Substitutions in an antibody Fv directed at DNA polymerase subunit beta

The target, DNA polymerase subunit beta from unclassified Eubacteriales (possibly a single domain of it): MKEITPEIQQMLEELKEEVLKIAGSDVKKIILFGSYARGDYEEESDIDVMILVGSDNSKKYDNEIVDTQTDLCIKYGKVVMPLFYSYQYYKEKENSMPLYINVKNEGVTVYDAA

The starting Fv: VH: QVQLQESGPGLVKPSETLSLTCTVSGGSINSPGVLLGWIRQPPGKGLEWIGSIFPRGSSSYNPSLKSRVTISVDTSKNQFSLKMNSMTAADTAVYYCARLDFSGGRKSSSGGGRLQLYWGQGTLVTVSS VL: QSALTQPPSVSGAPGQRVAISCTGSSADIFTFYGVHWYQQLPRTAPKLLIYGNSKRVSGVPDRFSGSQSGTSASLVITGLQPEDEADYFCQSRDYGTRLRVFGTGTKVTVL

Computed backbone of the complex, before any changes:
Amino acid sequence: MKEITPEIQQMLEELKEEVLKIAGSDVKKIILFGSYARGDYEEESDIDVMILVGSDNSKKYDNEIVDTQTDLCIKYGKVVMPLFYSYQYYKEKENSMPLYINVKNEGVTVYDAA
Amino acid sequence: QVQLQESGPGLVKPSETLSLTCTVSGGSINSPGVLLGWIRQPPGKGLEWIGSIFPRGSSSYNPSLKSRVTISVDTSKNQFSLKMNSMTAADTAVYYCARLDFSGGRKSSSGGGRLQLYWGQGTLVTVSS
Amino acid sequence: QSALTQPPSVSGAPGQRVAISCTGSSADIFTFYGVHWYQQLPRTAPKLLIYGNSKRVSGVPDRFSGSQSGTSASLVITGLQPEDEADYFCQSRDYGTRLRVFGTGTKVTVL
Repeated sequence: MKEITPEIQQMLEELKEEVLKIAGSDVKKIILFGSYARGDYEEESDIDVMILVGSDNSKKYDNEIVDTQTDLCIKYGKVVMPLFYSYQYYKEKENSMPLYINVKNEGVTVYDAA
Repeated sequence: QVQLQESGPGLVKPSETLSLTCTVSGGSINSPGVLLGWIRQPPGKGLEWIGSIFPRGSSSYNPSLKSRVTISVDTSKNQFSLKMNSMTAADTAVYYCARLDFSGGRKSSSGGGRLQLYWGQGTLVTVSS
Repeated sequence: QSALTQPPSVSGAPGQRVAISCTGSSADIFTFYGVHWYQQLPRTAPKLLIYGNSKRVSGVPDRFSGSQSGTSASLVITGLQPEDEADYFCQSRDYGTRLRVFGTGTKVTVL
């Protein structure tokens, strides 16, 4: 099981800081998921990050993250995928939707407002 | 090999709308590791970023141009486009489309150079009455 | 309002070393997003040389190197060749305005 490198840990910290600047207290949780969370990632694997927000309209942040995503991808030479979802909907479906089941079971918490 | 080609009018009248299309060959634009963009360069001057778009439609624009610029993607034609309203003489420039790959889908035996940036040839757009 | 300032021109004889500075209005323009360097040969599209301050794109000769410290970044060309005669631009992102900012450009002349 592969560990996350110090470089990727730094990238996730920088992403967290930028997400908090973009969405402030609306951010409830930030979760690393997919192969990087499982430890079976390859060199070419995407770095999948779920950002759970309190607002029902999580899509309002999709354009706000583009510059941060682009800069981090270039700086670190990795594909990072920051995805905004509704926290309430996640809590409702975390035992029934395949994506949310996987995030719940495999996810590594990067940030938790609680 | 990924290649980009701009197409559109070379001459636009003041106050009219510029429409440019970038056709991509040698690789799908519908990939998570692909960022598409438009950059311009006035004759004899530096580069100016216009905007960028991920294939899923999330975009960011130069704040000074944002009110009159739209970038769109047509994944079925492997194309993306620039629309810029209210053209003036100050908009005369060479317009480049660009594609940034974050090493998706190709491994390097040397371990270097995963980030790839592809540019079109550039197309001169002149705004003149 | 941030700008990236470069000298308008630098020159050197073949085999010599030249350095191109890229100066920002504050240190913050470089510390989070890094600096990238482009080469533009006459009548061609720009080509990315260096990204993330110092990482060379595959195929770029190791005589090109980049560094960043404080409010300044530098592109260094050692062993200067006639084909290096081009315009060179730095690029970063202004954090406050979200604008991707290109430097003013430097013409390298090989004597």

The site centred on a target helical face running from D62 to K75, with acidic residues alongside V66, T70 and I74. Beside it lay loop and strand residues from E43 to D48 and G77 to L83, and on another flank, E14, E18 and K21. Binder residues are labelled VH or VL, unlabelled residues are the target's, and numbering is sequential along each chain. All structures and binding outcomes here came from computation, and none was measured.

1. The first mutant combined VH P32R and VL K55R. VH P32, in CDR-H1, had rested on M81, while VL K55, in CDR-L2, had paired with E7 and hydrogen-bonded to the K75 backbone. The mutant was expected to surpass the starting Fv in binding by a wide margin, and became the current lead. VH R32 kept the M81 contact and added salt bridges to D46 and D48, whereas VL R55 retained only the backbone bond. A positive charge between neighbouring carboxylates seemed the likelier source of the gain, although neither substitution was tested alone.

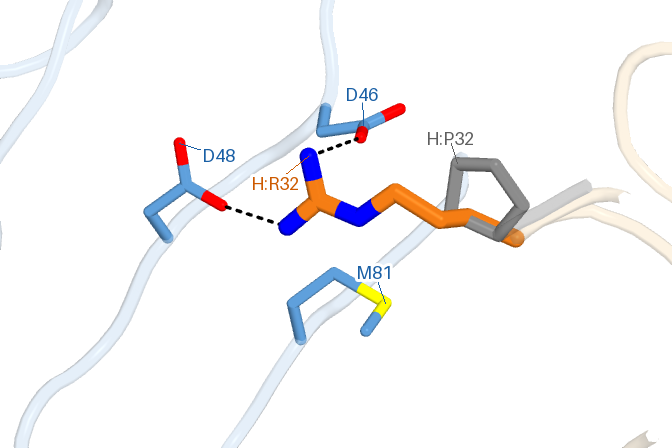
VH P32R beside D46, D48 and M81, with the old side chain in gray, the new in orange and target residues in blue. Dashes in these pictures mark polar contacts in a single prediction; the text goes by what most predictions agree on, which may be fewer bonds.

2. Next came VH R114N, VL Y51R and VL R93T. VH R114 had formed a salt bridge with E43, the framework residue VL Y51 had lain against I74, and VL R93 had paired with D67 and D71. Together they likely made the Fv a much looser binder than the current lead, which stayed. VH N114 only grazed E43 and E44, VL R51 kept I74 and reached the K75 backbone, and VL T93 hydrogen-bonded to D71. Neutral side chains probably compensated poorly for the lost charge pairs on this acidic surface.

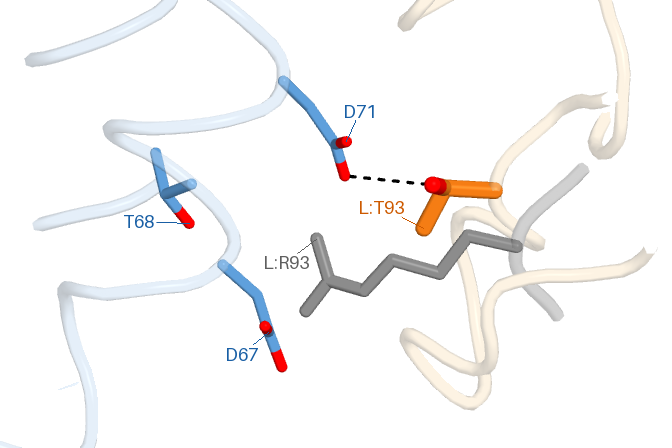
VL R93T with D67, T68 and D71.

3. VH S58G removed a CDR-H2 side chain that had only brushed D62, N63 and V66. This mutant was predicted to bind more tightly than the current lead, and replaced it. The glycine was just as lightly engaged, while VH L115 gained contact with I74 and VH F102 lost T70. These contacts did not explain the improvement; glycine may have allowed a more comfortable backbone conformation next to the helix.

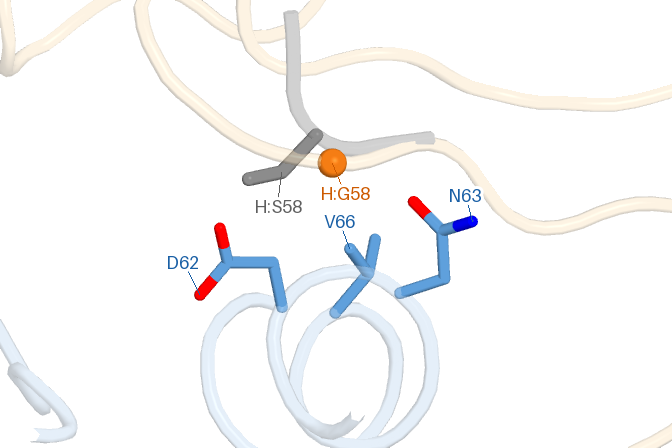
VH S58G with D62, N63 and V66.

4. VH N30D, VH S59A and VH G104R were introduced together. VH N30 and VH G104 had made no lasting contact, and VH S59 had bonded to N63 through its backbone. With these swapped in, the Fv ended up a stronger binder in the prediction, and all three were carried forward. VH D30 stayed clear of the target and VH A59 kept the backbone bond. VH R104, in CDR-H3, lay against E44 and V79 and formed a salt bridge with D46. VH S103 also met G77 and VH F102 regained T70, although the salt bridges from VH R114 to E43 and VL R93 to D67 lapsed. Extra positive charge at the acidic loop was a plausible, but not isolated, cause.

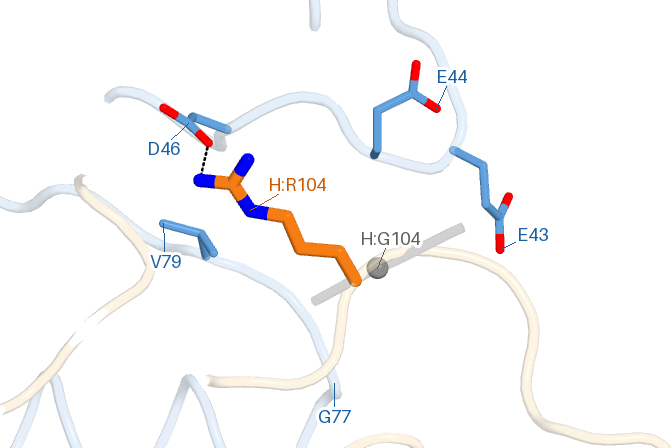
VH G104R with E43, E44, D46, G77 and V79.

5. VL F32H altered a CDR-L1 ring that by then only skimmed E14, E18 and K75. It left the predicted hold on the target about as it was, and the current lead was retained. The histidine made no persistent contact, suggesting that this peripheral ring had been contributing little.

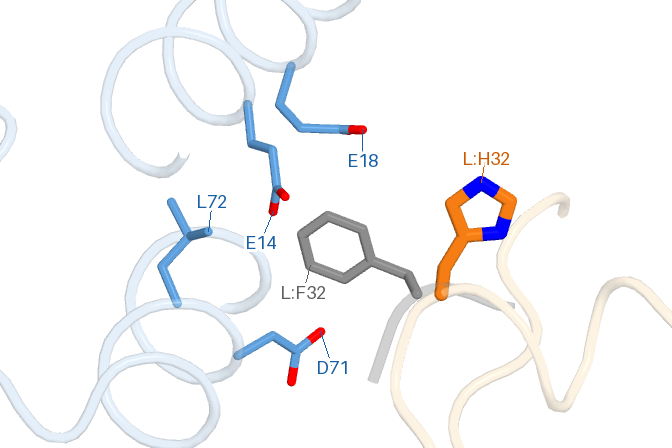
VL F32H with E14, E18, D71 and L72.

6. This mutant carried VH G33P and VH S60I. VH G33 had scarcely reached V79, while VH S60 had sat on V66 and hydrogen-bonded to D67. It was expected to fall far short of the current lead in binding, and was dropped. VH P33 pressed against D46, V79 and M81, and VH I60 kept V66 but had no hydroxyl for D67. The Fv shifted, and VH R32 lost D46, D48 and M81. The rigid proline may have displaced its arginine neighbour, though the missing hydrogen bond could also have mattered.

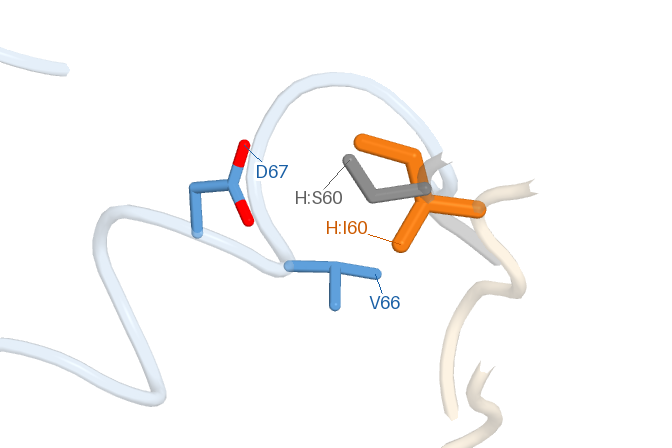
VH S60I with V66 and D67.

7. VH G58L and VH L115F enlarged the glycine near D62, N63 and V66 and a leucine resting on I74. The pair likely made binding far looser than in the current lead, and was not kept. VH L58 contacted D62 and N63, and VH F115 covered I74 and G77, but the VH A59 bond to N63 and the VH R104 salt bridge to D46 disappeared. The added bulk seemed to buy packing at the expense of well-placed polar contacts.

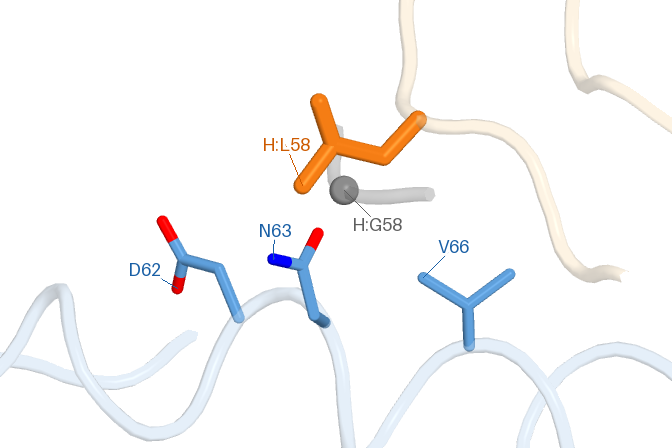
VH G58L with D62, N63 and V66.

8. VH R32K, VH F102G and VH L115P changed the arginine spanning D46, D48 and M81, the ring lying on T70, C73 and I74, and the leucine on I74. The mutant was predicted to bind much less tightly than the current lead, and was set aside. VH K32 kept only M81, VH G102 hardly touched V79, VH P115 met G77 instead of I74, and VH R104 left E44 and V79. Lysine apparently could not reproduce the bridging of arginine's broad guanidinium group, but stripping hydrophobic cover from I74 may have cost as much.

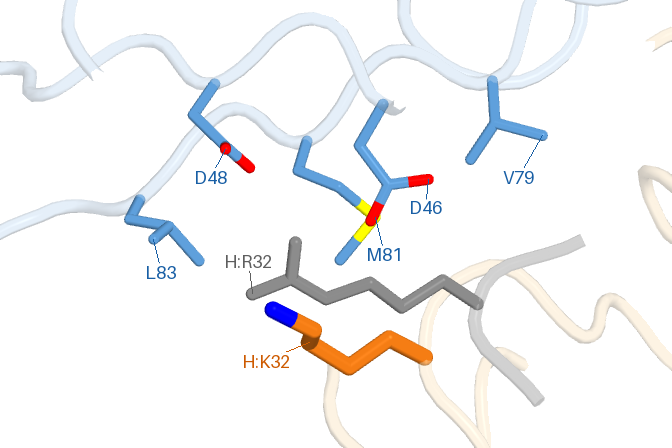
VH R32K with D46, D48, V79, M81 and L83.

9. VH L35G and VH S103Y replaced residues that had touched T70 and G77, respectively. Swapping them in gave a far weaker modelled binder, so the current lead stood. VH G35 lost touch with the target. VH Y103 packed against E44 and V79 and hydrogen-bonded to the V79 backbone, while VH R104 lost E44 and D46. The tyrosine probably competed for the arginine's space, and removing the leucine may have left a gap over T70.

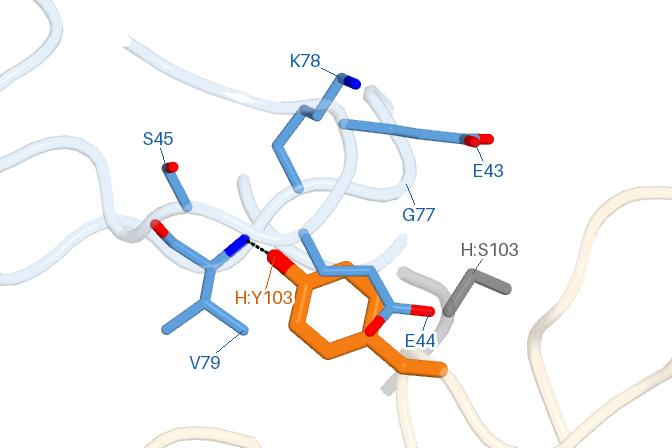
VH S103Y with E43, E44, S45, G77, K78 and V79.

10. VH S52N changed a CDR-H2 serine in marginal contact with V66. It left the predicted grip looser than that of the current lead, and was not adopted. The asparagine merely grazed V66 and T70, and VH R104 lost its contact with E44. No clear cause emerged, though an amide without a hydrogen-bonding partner may have fitted poorly here.

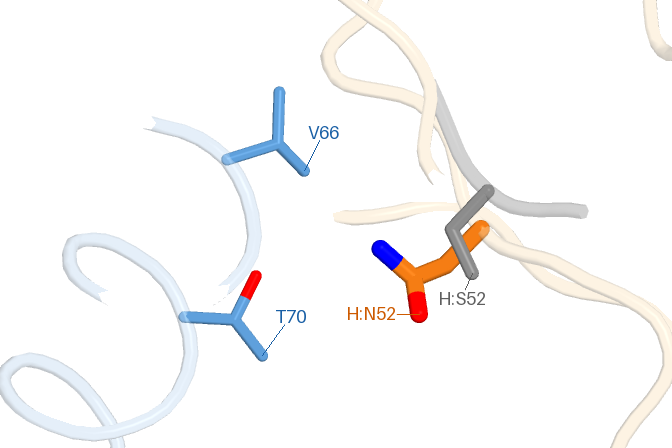
VH S52N with V66 and T70.

11. VH R32H, VH G58R and VL Y95E were combined. VH R32 had engaged D46, D48 and M81, VH G58 had skirted D62, N63 and V66, and VL Y95, in CDR-L3, had both packed against and hydrogen-bonded to E18 and K21. The mutant was expected to bind far less well than the current lead, and was discarded. In a shifted pose, VH H32 formed no salt bridge, VH R58 leaned on D62 and V66, and VL E95 had no stable partner. Histidine was probably too short and too weakly charged, and glutamate may have been repelled by E18, but their shares could not be separated.

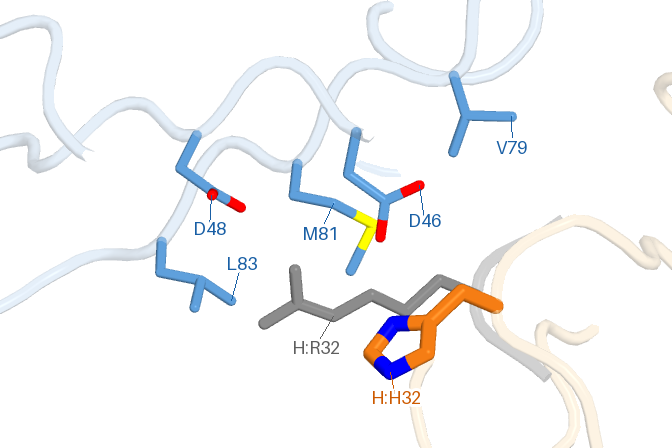
VH R32H with D46, D48, V79, M81 and L83.

12. VH R104K and VL Y51P replaced the arginine on E44, D46 and V79 and the tyrosine on I74. They likely made the Fv a looser binder than the current lead, and were not carried on. VL P51 still touched I74, but VH K104 made no sustained contact, and VH R114 returned to E43. As at VH 32, positive charge alone seemed insufficient, although a framework proline could have carried its own penalty.

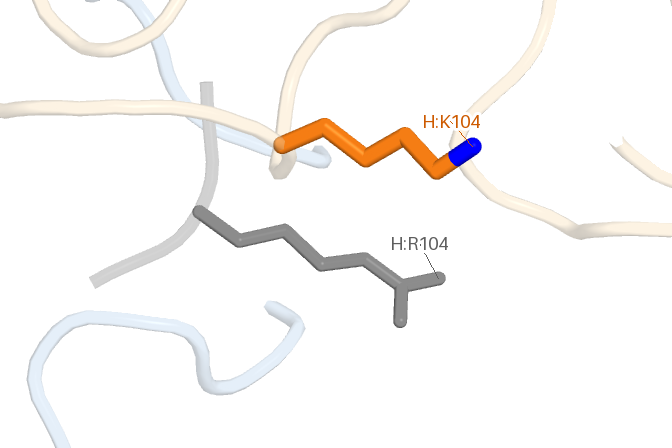
VH R104K, with the old binder laid onto the new pose and no target residue close enough to be drawn.

13. VH G58Y and VH G105Y put rings in place of glycines, the first near D62, N63 and V66, the second just reaching E43, E44 and G77. Predicted binding was far weaker than for the current lead, which was kept. VH Y58 contacted D62 and N63 and hydrogen-bonded to D62, while VH Y105 only brushed E44. The pose moved and, as in mutant 7, VH A59 lost its bond to N63, again suggesting crowding at VH 58.

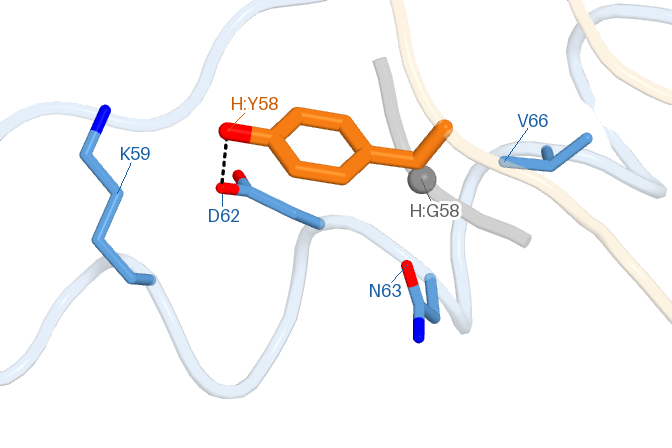
VH G58Y with K59, D62, N63 and V66.

14. VH F102L replaced the CDR-H3 ring lying across T70, C73 and I74. The Fv ended up a weaker predicted binder than the current lead, and the phenylalanine stayed. Leucine touched C73 and V79 but gave up T70 and I74, and VH S103 lost G77. The broad aromatic face probably covered this stretch of helix better than a smaller, branched side chain could.

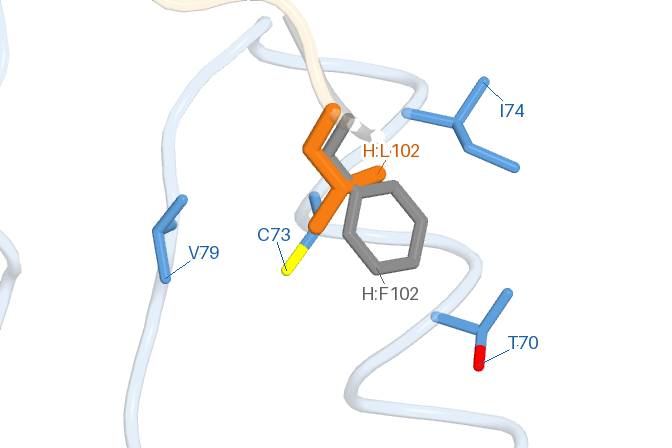
VH F102L with T70, C73, I74 and V79.

The best design was mutant 4, carrying VH N30D, VH P32R, VH S58G, VH S59A, VH G104R and VL K55R. It was predicted to bind far better than the starting Fv, with a confidently modelled interface.

Its sequence: VH: QVQLQESGPGLVKPSETLSLTCTVSGGSIDSRGVLLGWIRQPPGKGLEWIGSIFPRGGASYNPSLKSRVTISVDTSKNQFSLKMNSMTAADTAVYYCARLDFSRGRKSSSGGGRLQLYWGQGTLVTVSS VL: QSALTQPPSVSGAPGQRVAISCTGSSADIFTFYGVHWYQQLPRTAPKLLIYGNSRRVSGVPDRFSGSQSGTSASLVITGLQPEDEADYFCQSRDYGTRLRVFGTGTKVTVL

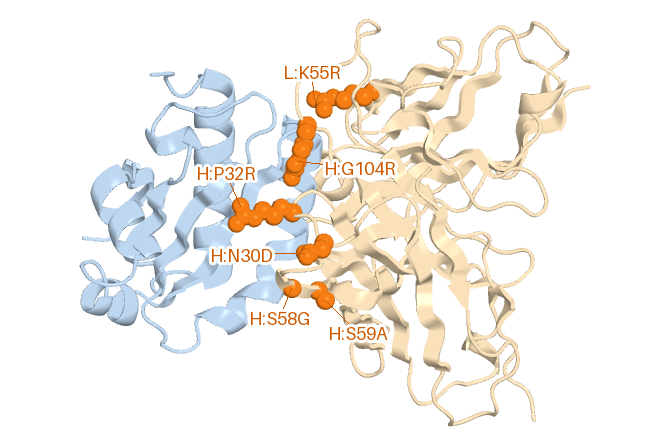
The whole final complex, with the target in pale blue, the binder in pale orange and side chains that differ from the start as orange spheres.

For this target, the predictions favored a hydrophobic centre flanked by arginines. At the centre, they preferred phenylalanine at VH 102, with VH L100, VH L115 and VL Y51 also covering I74, VH L35 on T70 and VH F54 on V66 and Q69. Around it, they favored VH R32 at D46 and D48, VH R104 at D46, and VL R93, VL R98 and VL R100 along D67 and D71. VH S60 and VL Y95 supplied side-chain hydrogen bonds, and VH 58 did best as glycine.

The predictions disfavored a smaller side chain at VH 102 and asparagine at VH 52. They also argued against lysine or histidine at VH 32, lysine at VH 104, proline at VH 33, and bulk at VH 58 or VH 103, though these were tested only alongside other substitutions. New contacts did not improve predicted binding when they came with the loss of the VH R32 or VH R104 salt bridges or the backbone bond to N63.